The target is an SH3 domain-containing protein from Streptomyces.

Target sequence: MRSAIRNAVMTTTATSVLLGGIAAAVTPASAVGSAGCTRNDRNHSVWGPNLEWPAIRTGPGVAYKKKGQLDSAGEFWVECSAKNKYGNRWYYGKSLSSGSYGMKGWVAASWF

Starting minibinder sequence: SDAARERRLRRLRRFAARINENFDVPVPDPSLSFREQVRALKDGLARHPEKADSPLGQDVKRAFLALVAEEEAQ

Modelled complex:
């Protein structure tokens, strides 16, 4: 008997792993609004760098869905911020860049 | 040259922000040397749960390592 048949059985078992893997890979954290902020940053604008399109996410981190992005050199109106569980600060506010104008969400502070 | 060094540092800082935004890896202290900041980013990517197992992580890592190799060849 070829060991490839046992590998094929593992492939069938991999179907179960695939389903589990898909579920784990696609489950974003629940959206967080301004209530997730821990610091009031006094309303002000920040501008992203040229030739970069910072993500606007539904919460302060990678686990949150990307809902849009700033334009290159785009303006973002900052209202407040929070550090996520890795210690990384994200700004909450709204986009003032034309491609996502008025879009509310979270942008990594490291861009600014 | 000083201009080339400054462009290299700007590119590194942009990668630091991309990595921070996509992997929750902290941005290195900007006062560290170029090599020290590169090492911090490499170490952060190596520890991040999604880094090796996602197409996005592989693309960002590949682009970062290509930048480092390009700079070292200069």

All structures here are computed, and the effect of each edit is inferred from how a prediction rates the interface rather than from measurement.

What happens if the binder takes A to G at position 17, N to K at 20 and N to F at 22? The predicted loss is large. In the binder's first helix, A17 rests against the target's S110 and W111, N20 hydrogen bonds to target N88 and S110, and N22 only grazes the target. The variant cannot be placed with confidence. Glycine may loosen the helix and lysine may overreach, but the three effects cannot be separated. The starting design remains the baseline.

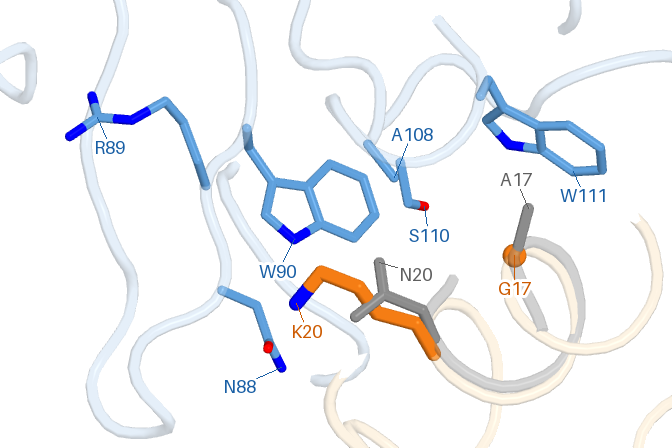
N to K at 20 and A to G at 17, overlaid on the earlier pose near target N88, S110 and W111, with old side chains gray, new ones orange and target residues blue. These views use one predicted model apiece and draw its polar contacts as dashes; the text follows the consensus of the predictions, so the two can differ.

How does H to R at position 48 fare? It ranks better and becomes the baseline. The histidine, in a binder loop, has no consistent contact, whereas the arginine lies against target Y86. Its length and flat, charged tip suit an aromatic ring, which plausibly explains the gain.

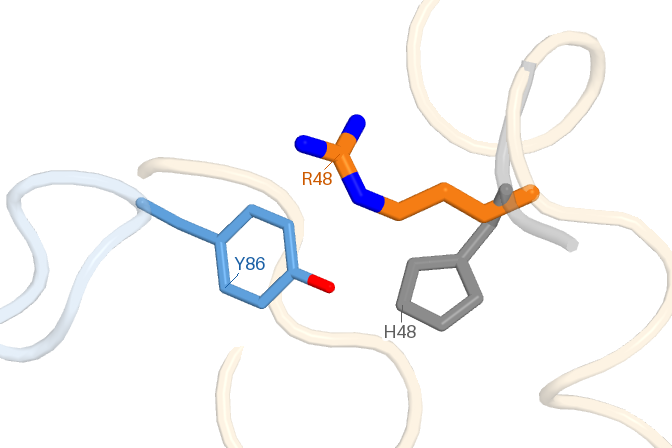
H to R at 48, beside target Y86.

And E to A at position 21? This ranks far worse and is dropped. Binder E21, in the first helix, sits against target P54, A55 and W111 and hydrogen bonds to W111 and the A55 backbone. Alanine is too short to fill that space and has no side-chain oxygens to accept hydrogen bonds, which probably explains why no reliable pose emerges.

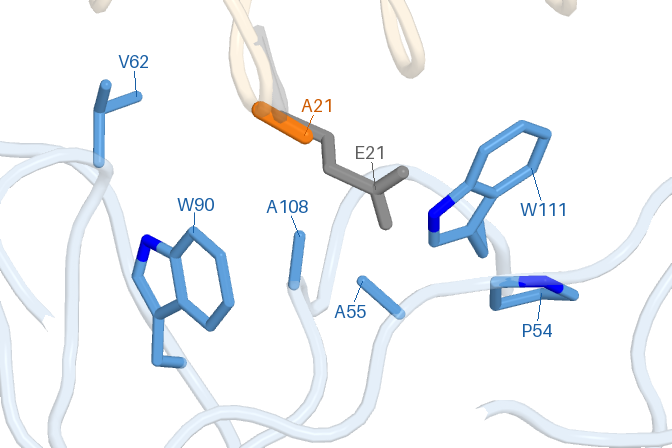
E to A at 21, overlaid on the earlier pose near target P54, A55 and W111.

What comes of A to F at position 17, D to T at 24 and K to Y at 51? The variant underperforms badly in silico, so the baseline stays. Binder D24, in the loop after the first helix, hydrogen bonds to target N84 and the V62 backbone, touches V62 and Y86, and bonds to N88 through its own backbone. Binder K51, in a later loop, has no regular partner. Threonine lacks the carboxylate, and phenylalanine may crowd the place alanine occupies, but with the variant's placement uncertain, neither can be singled out.

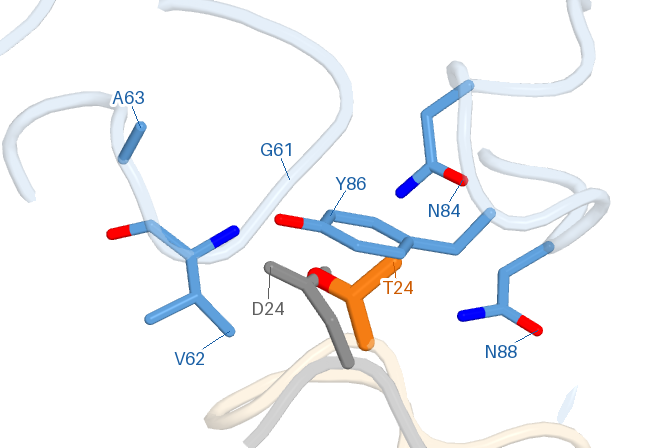
D to T at 24, overlaid on the earlier pose near target V62, N84, Y86 and N88.

Where does P to T at position 49 lead? It brings a large predicted loss and is discarded. The binder's P49 has no lasting target contact in this baseline, so contacts do not explain why the pose becomes unreliable. Proline restricts the backbone and may be shaping the loop that carries R48.

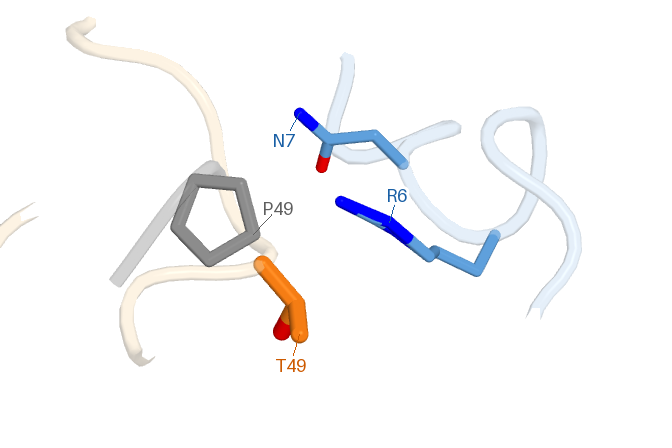
P to T at 49, overlaid on the earlier pose with target R6 and N7.

What about R to Y at position 48? It ranks far worse, and arginine stays. Binder R48 leans on target Y86, while the tyrosine variant finds no convincing position on the target. Losing that contact seems an incomplete explanation, since the starting design docks without it. The rigid, uncharged ring may fit this loop poorly.

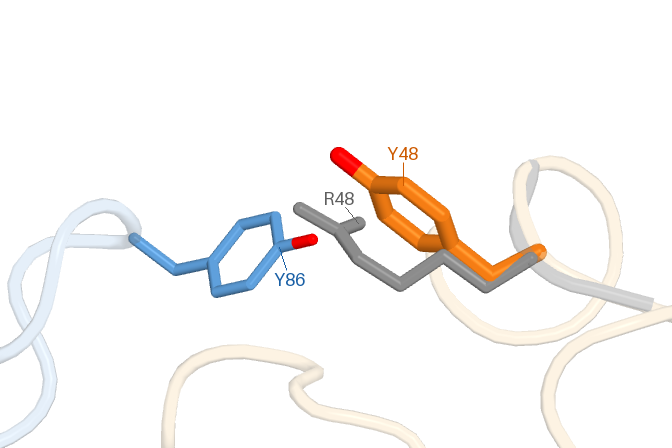
R to Y at 48, overlaid on the earlier pose beside target Y86.

How does the binder respond to N to H at position 20 with E to W at 21? It underperforms by a wide margin in silico, and neither edit is kept. The original pair hydrogen bonds to target N88, S110, A55 and W111, but the variant has no trustworthy pose. Both rings alter the shape and bonding groups offered to the target, so either could be responsible.

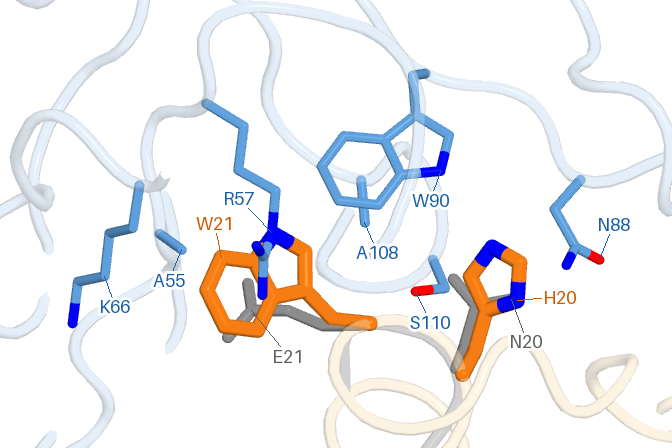
E to W at 21 and N to H at 20, overlaid on the earlier pose near target A55, N88, W90 and S110.

What follows from F to M at position 15, L to E at 56 and Q to R at 58? The result is a predicted gain, and all three join the baseline. In the binder's third helix, L56 has no steady partner, whereas E56 forms a salt bridge with target K66. Binder R14 also regains a contact with the target's P49. Positions 15, in the first helix, and 58, in the third, make no regular contact before or after. The charge pairing is an appealing explanation, though it is never tested alone.

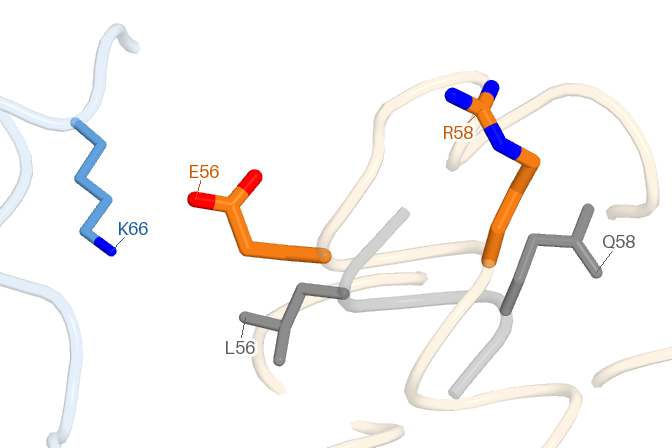
L to E at 56 and Q to R at 58, with target K66.

What does N to Y at position 20 do? It ranks far worse, leaving the baseline unchanged. The small amide of binder N20 can both donate and accept hydrogen bonds, and it links to target N88 and S110. With tyrosine, the complex is no longer confidently modelled. This single edit suggests that the site depends on the amide's particular reach and geometry.

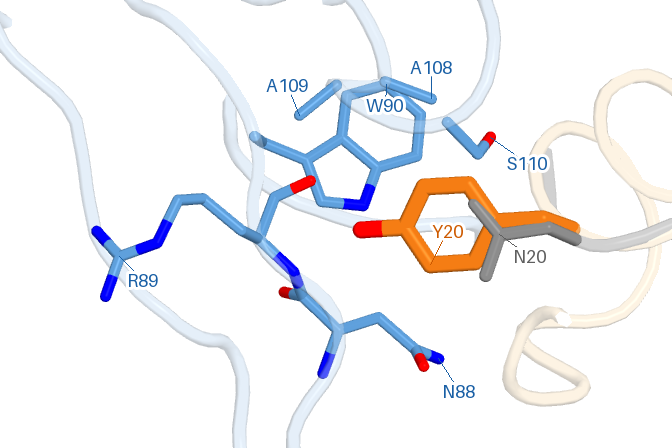
N to Y at 20, overlaid on the earlier pose near target N88, W90 and S110.

How about E to I at position 21? The predicted loss is large, and the edit is set aside. In this baseline, binder E21 touches target A55, W90 and W111, hydrogen bonds to A55 and W111, and reaches R57 through its backbone. Isoleucine offers more nonpolar bulk than alanine, yet also gives no dependable pose. Despite the nearby tryptophans, the site appears to need hydrogen-bond acceptors.

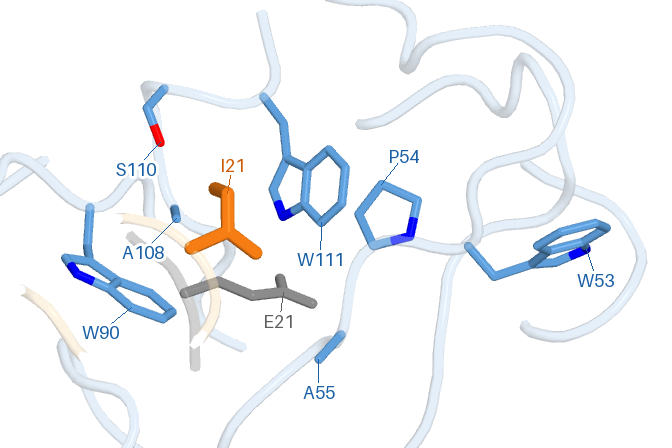
E to I at 21, among target P54, A55, W90 and W111.

What is the effect of A to I at position 17, R to I at 18 and P to F at 26? This variant ranks far worse and is not carried forward. Binder R18, in the first helix, lies against target W111 and forms a salt bridge with E52, while the loop residue P26 merely brushes target Y86 and N88. Isoleucine cannot pair charges at 18 and adds branched bulk at 17. Both are plausible costs, but the variant's uncertain pose leaves the cause open.

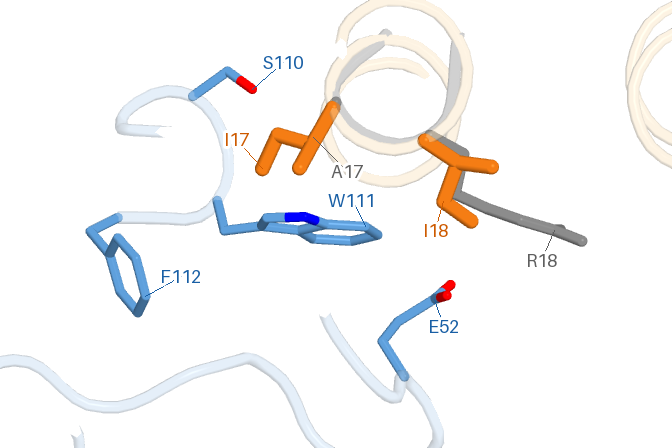
A to I at 17 and R to I at 18, overlaid on the earlier pose near target E52, S110 and W111.

And if N to T at position 20 comes with P to Y at 26? The pair underperforms heavily in silico and is dropped. Here a pose survives, and binder T20 only skims target V62, N88 and S110, without asparagine's hydrogen bonds. Binder Y26 settles against target G87, and the backbone bond to target N88 passes from binder D24 to V25 and V27. These new contacts apparently do not make up for the lost ones, though either edit may contribute.

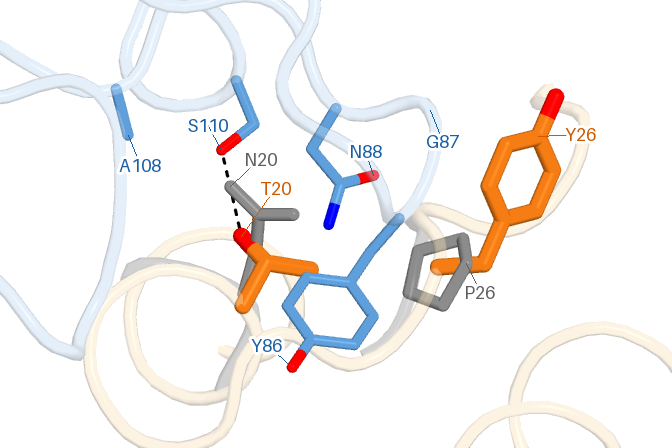
N to T at 20 and P to Y at 26, near target G87, N88 and S110.

What do E to Y at position 21, N to Y at 22 and V to S at 25 produce? They give a large predicted loss, and the baseline holds. Binder N22 and the loop residue V25 hardly meet the target, whereas E21 bonds to target A55 and W111. The variant cannot be docked with any certainty. Removing the glutamate may be enough, judging by the single edits there, but the other two are not cleared.

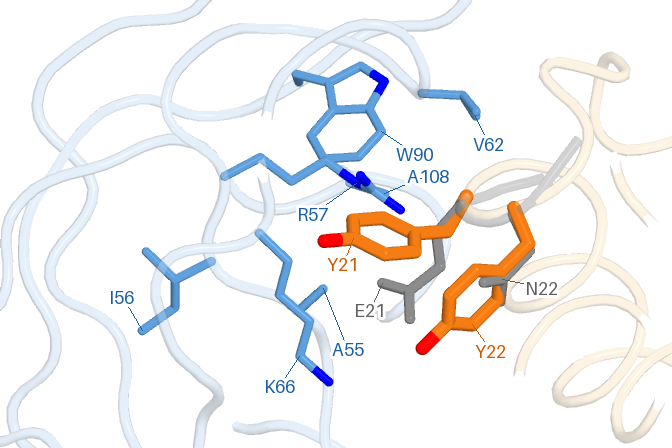
E to Y at 21 and N to Y at 22, overlaid on the earlier pose near target A55, R57, V62 and W90.

Where do L to A at position 9, N to H at 22 and R to S at 48 leave the design? It ranks far worse, so none is retained. Binder position 9, in the first helix, has no steady contact either way, and H22 grazes target R57 and V62 just as N22 does. Binder S48 gives up the contact with target Y86, and binder D24 loses both its packing and its hydrogen bond with target V62. Those losses could account for the result without showing which edit matters most.

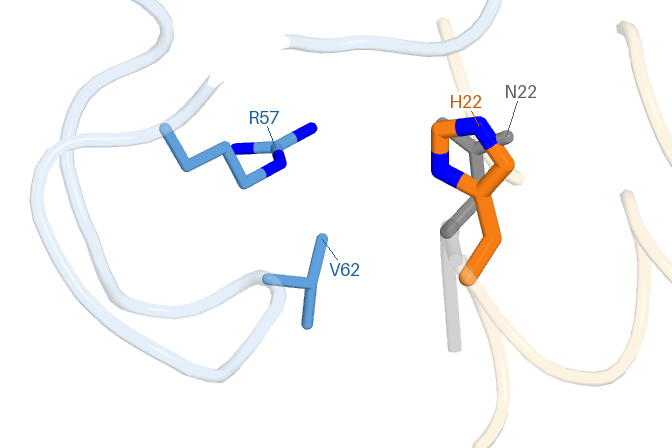
N to H at 22, beside target R57 and V62.

What happens with D to E at position 2 and K to L at 61? This variant outperforms the baseline in silico and replaces it. Neither position, in the binder's first and third helices respectively, keeps a target contact before or after. Binder E21 does regain its contact with target P54. Both new residues favor helices and might steady the fold, but the contacts give no direct explanation.

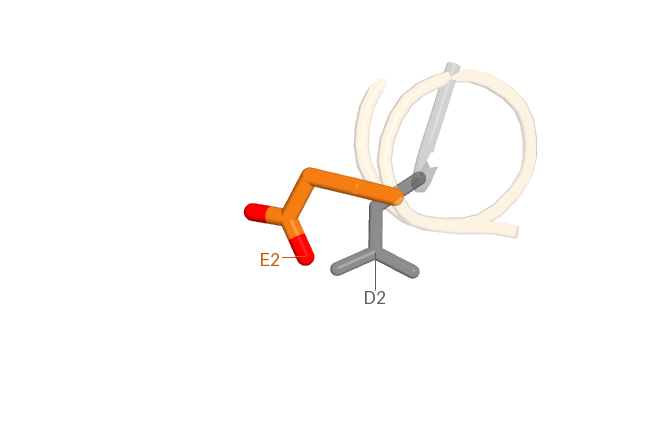
D to E at 2, with no target residue near enough to be drawn.

How do A to R at position 17, N to E at 22 and D to E at 24 fare? The predicted loss is large, and the baseline stands. Binder A17 sits against target S110 and W111, and D24 bonds to target V62, N84 and N88, whereas the variant has no credible pose. Glutamate keeps the charge at 24 but adds a carbon, perhaps misplacing the carboxylate. Crowding by arginine at 17 or the new charge at 22 could also be responsible.

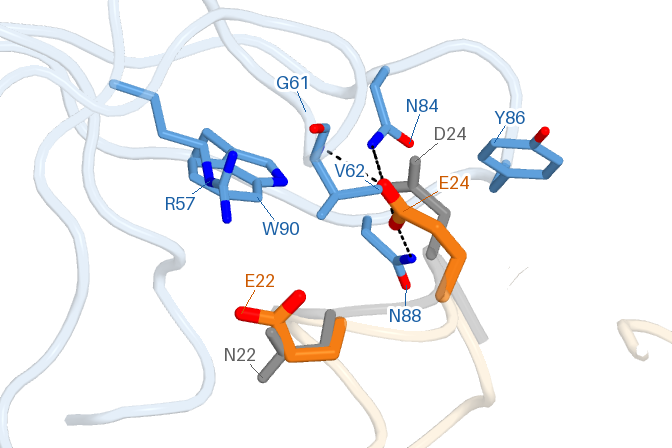
D to E at 24 and N to E at 22, near target R57, V62, N84 and Y86.

The best design overall ranks far better than the start and has a confidently predicted interface. It carries D to E at 2, F to M at 15, H to R at 48, L to E at 56, Q to R at 58 and K to L at 61.

Final sequence: SEAARERRLRRLRRMAARINENFDVPVPDPSLSFREQVRALKDGLARRPEKADSPEGRDVLRAFLALVAEEEAQ

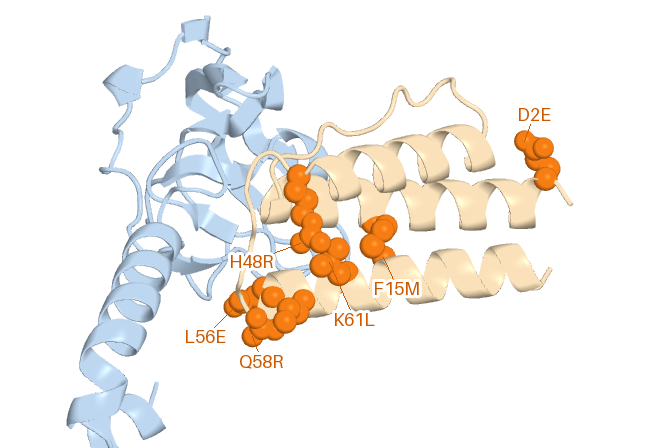
The final complex, with the target pale blue, the binder pale orange and side chains that differ from the start as orange spheres.

What does this target want from a binder? The predictions favor a compact, largely polar patch on the first helix and the loop after it. The clearest preferences are glutamate at 21, accepting hydrogen bonds from target A55 and W111, and asparagine at 20, bridging target N88 and S110. They also favor keeping a small alanine at 17 against target S110 and W111, arginine at 18 paired with target E52, and a short aspartate at 24 near target V62 and N84, although these three are only edited in combination. Binder R14 adds packing against target E52.

In the later loop, arginine at 48 and proline at 49 are favored. In the final model, binder P49 and E50 cover target Y86, with E50 hydrogen bonding to it and touching V62, while the earlier contacts of binder R48 and E56 are no longer among the steady ones. The predicted gains all come from edits outside the central patch, and the predictions weigh against trading its hydrogen-bonding side chains for aromatic, nonpolar or differently sized ones.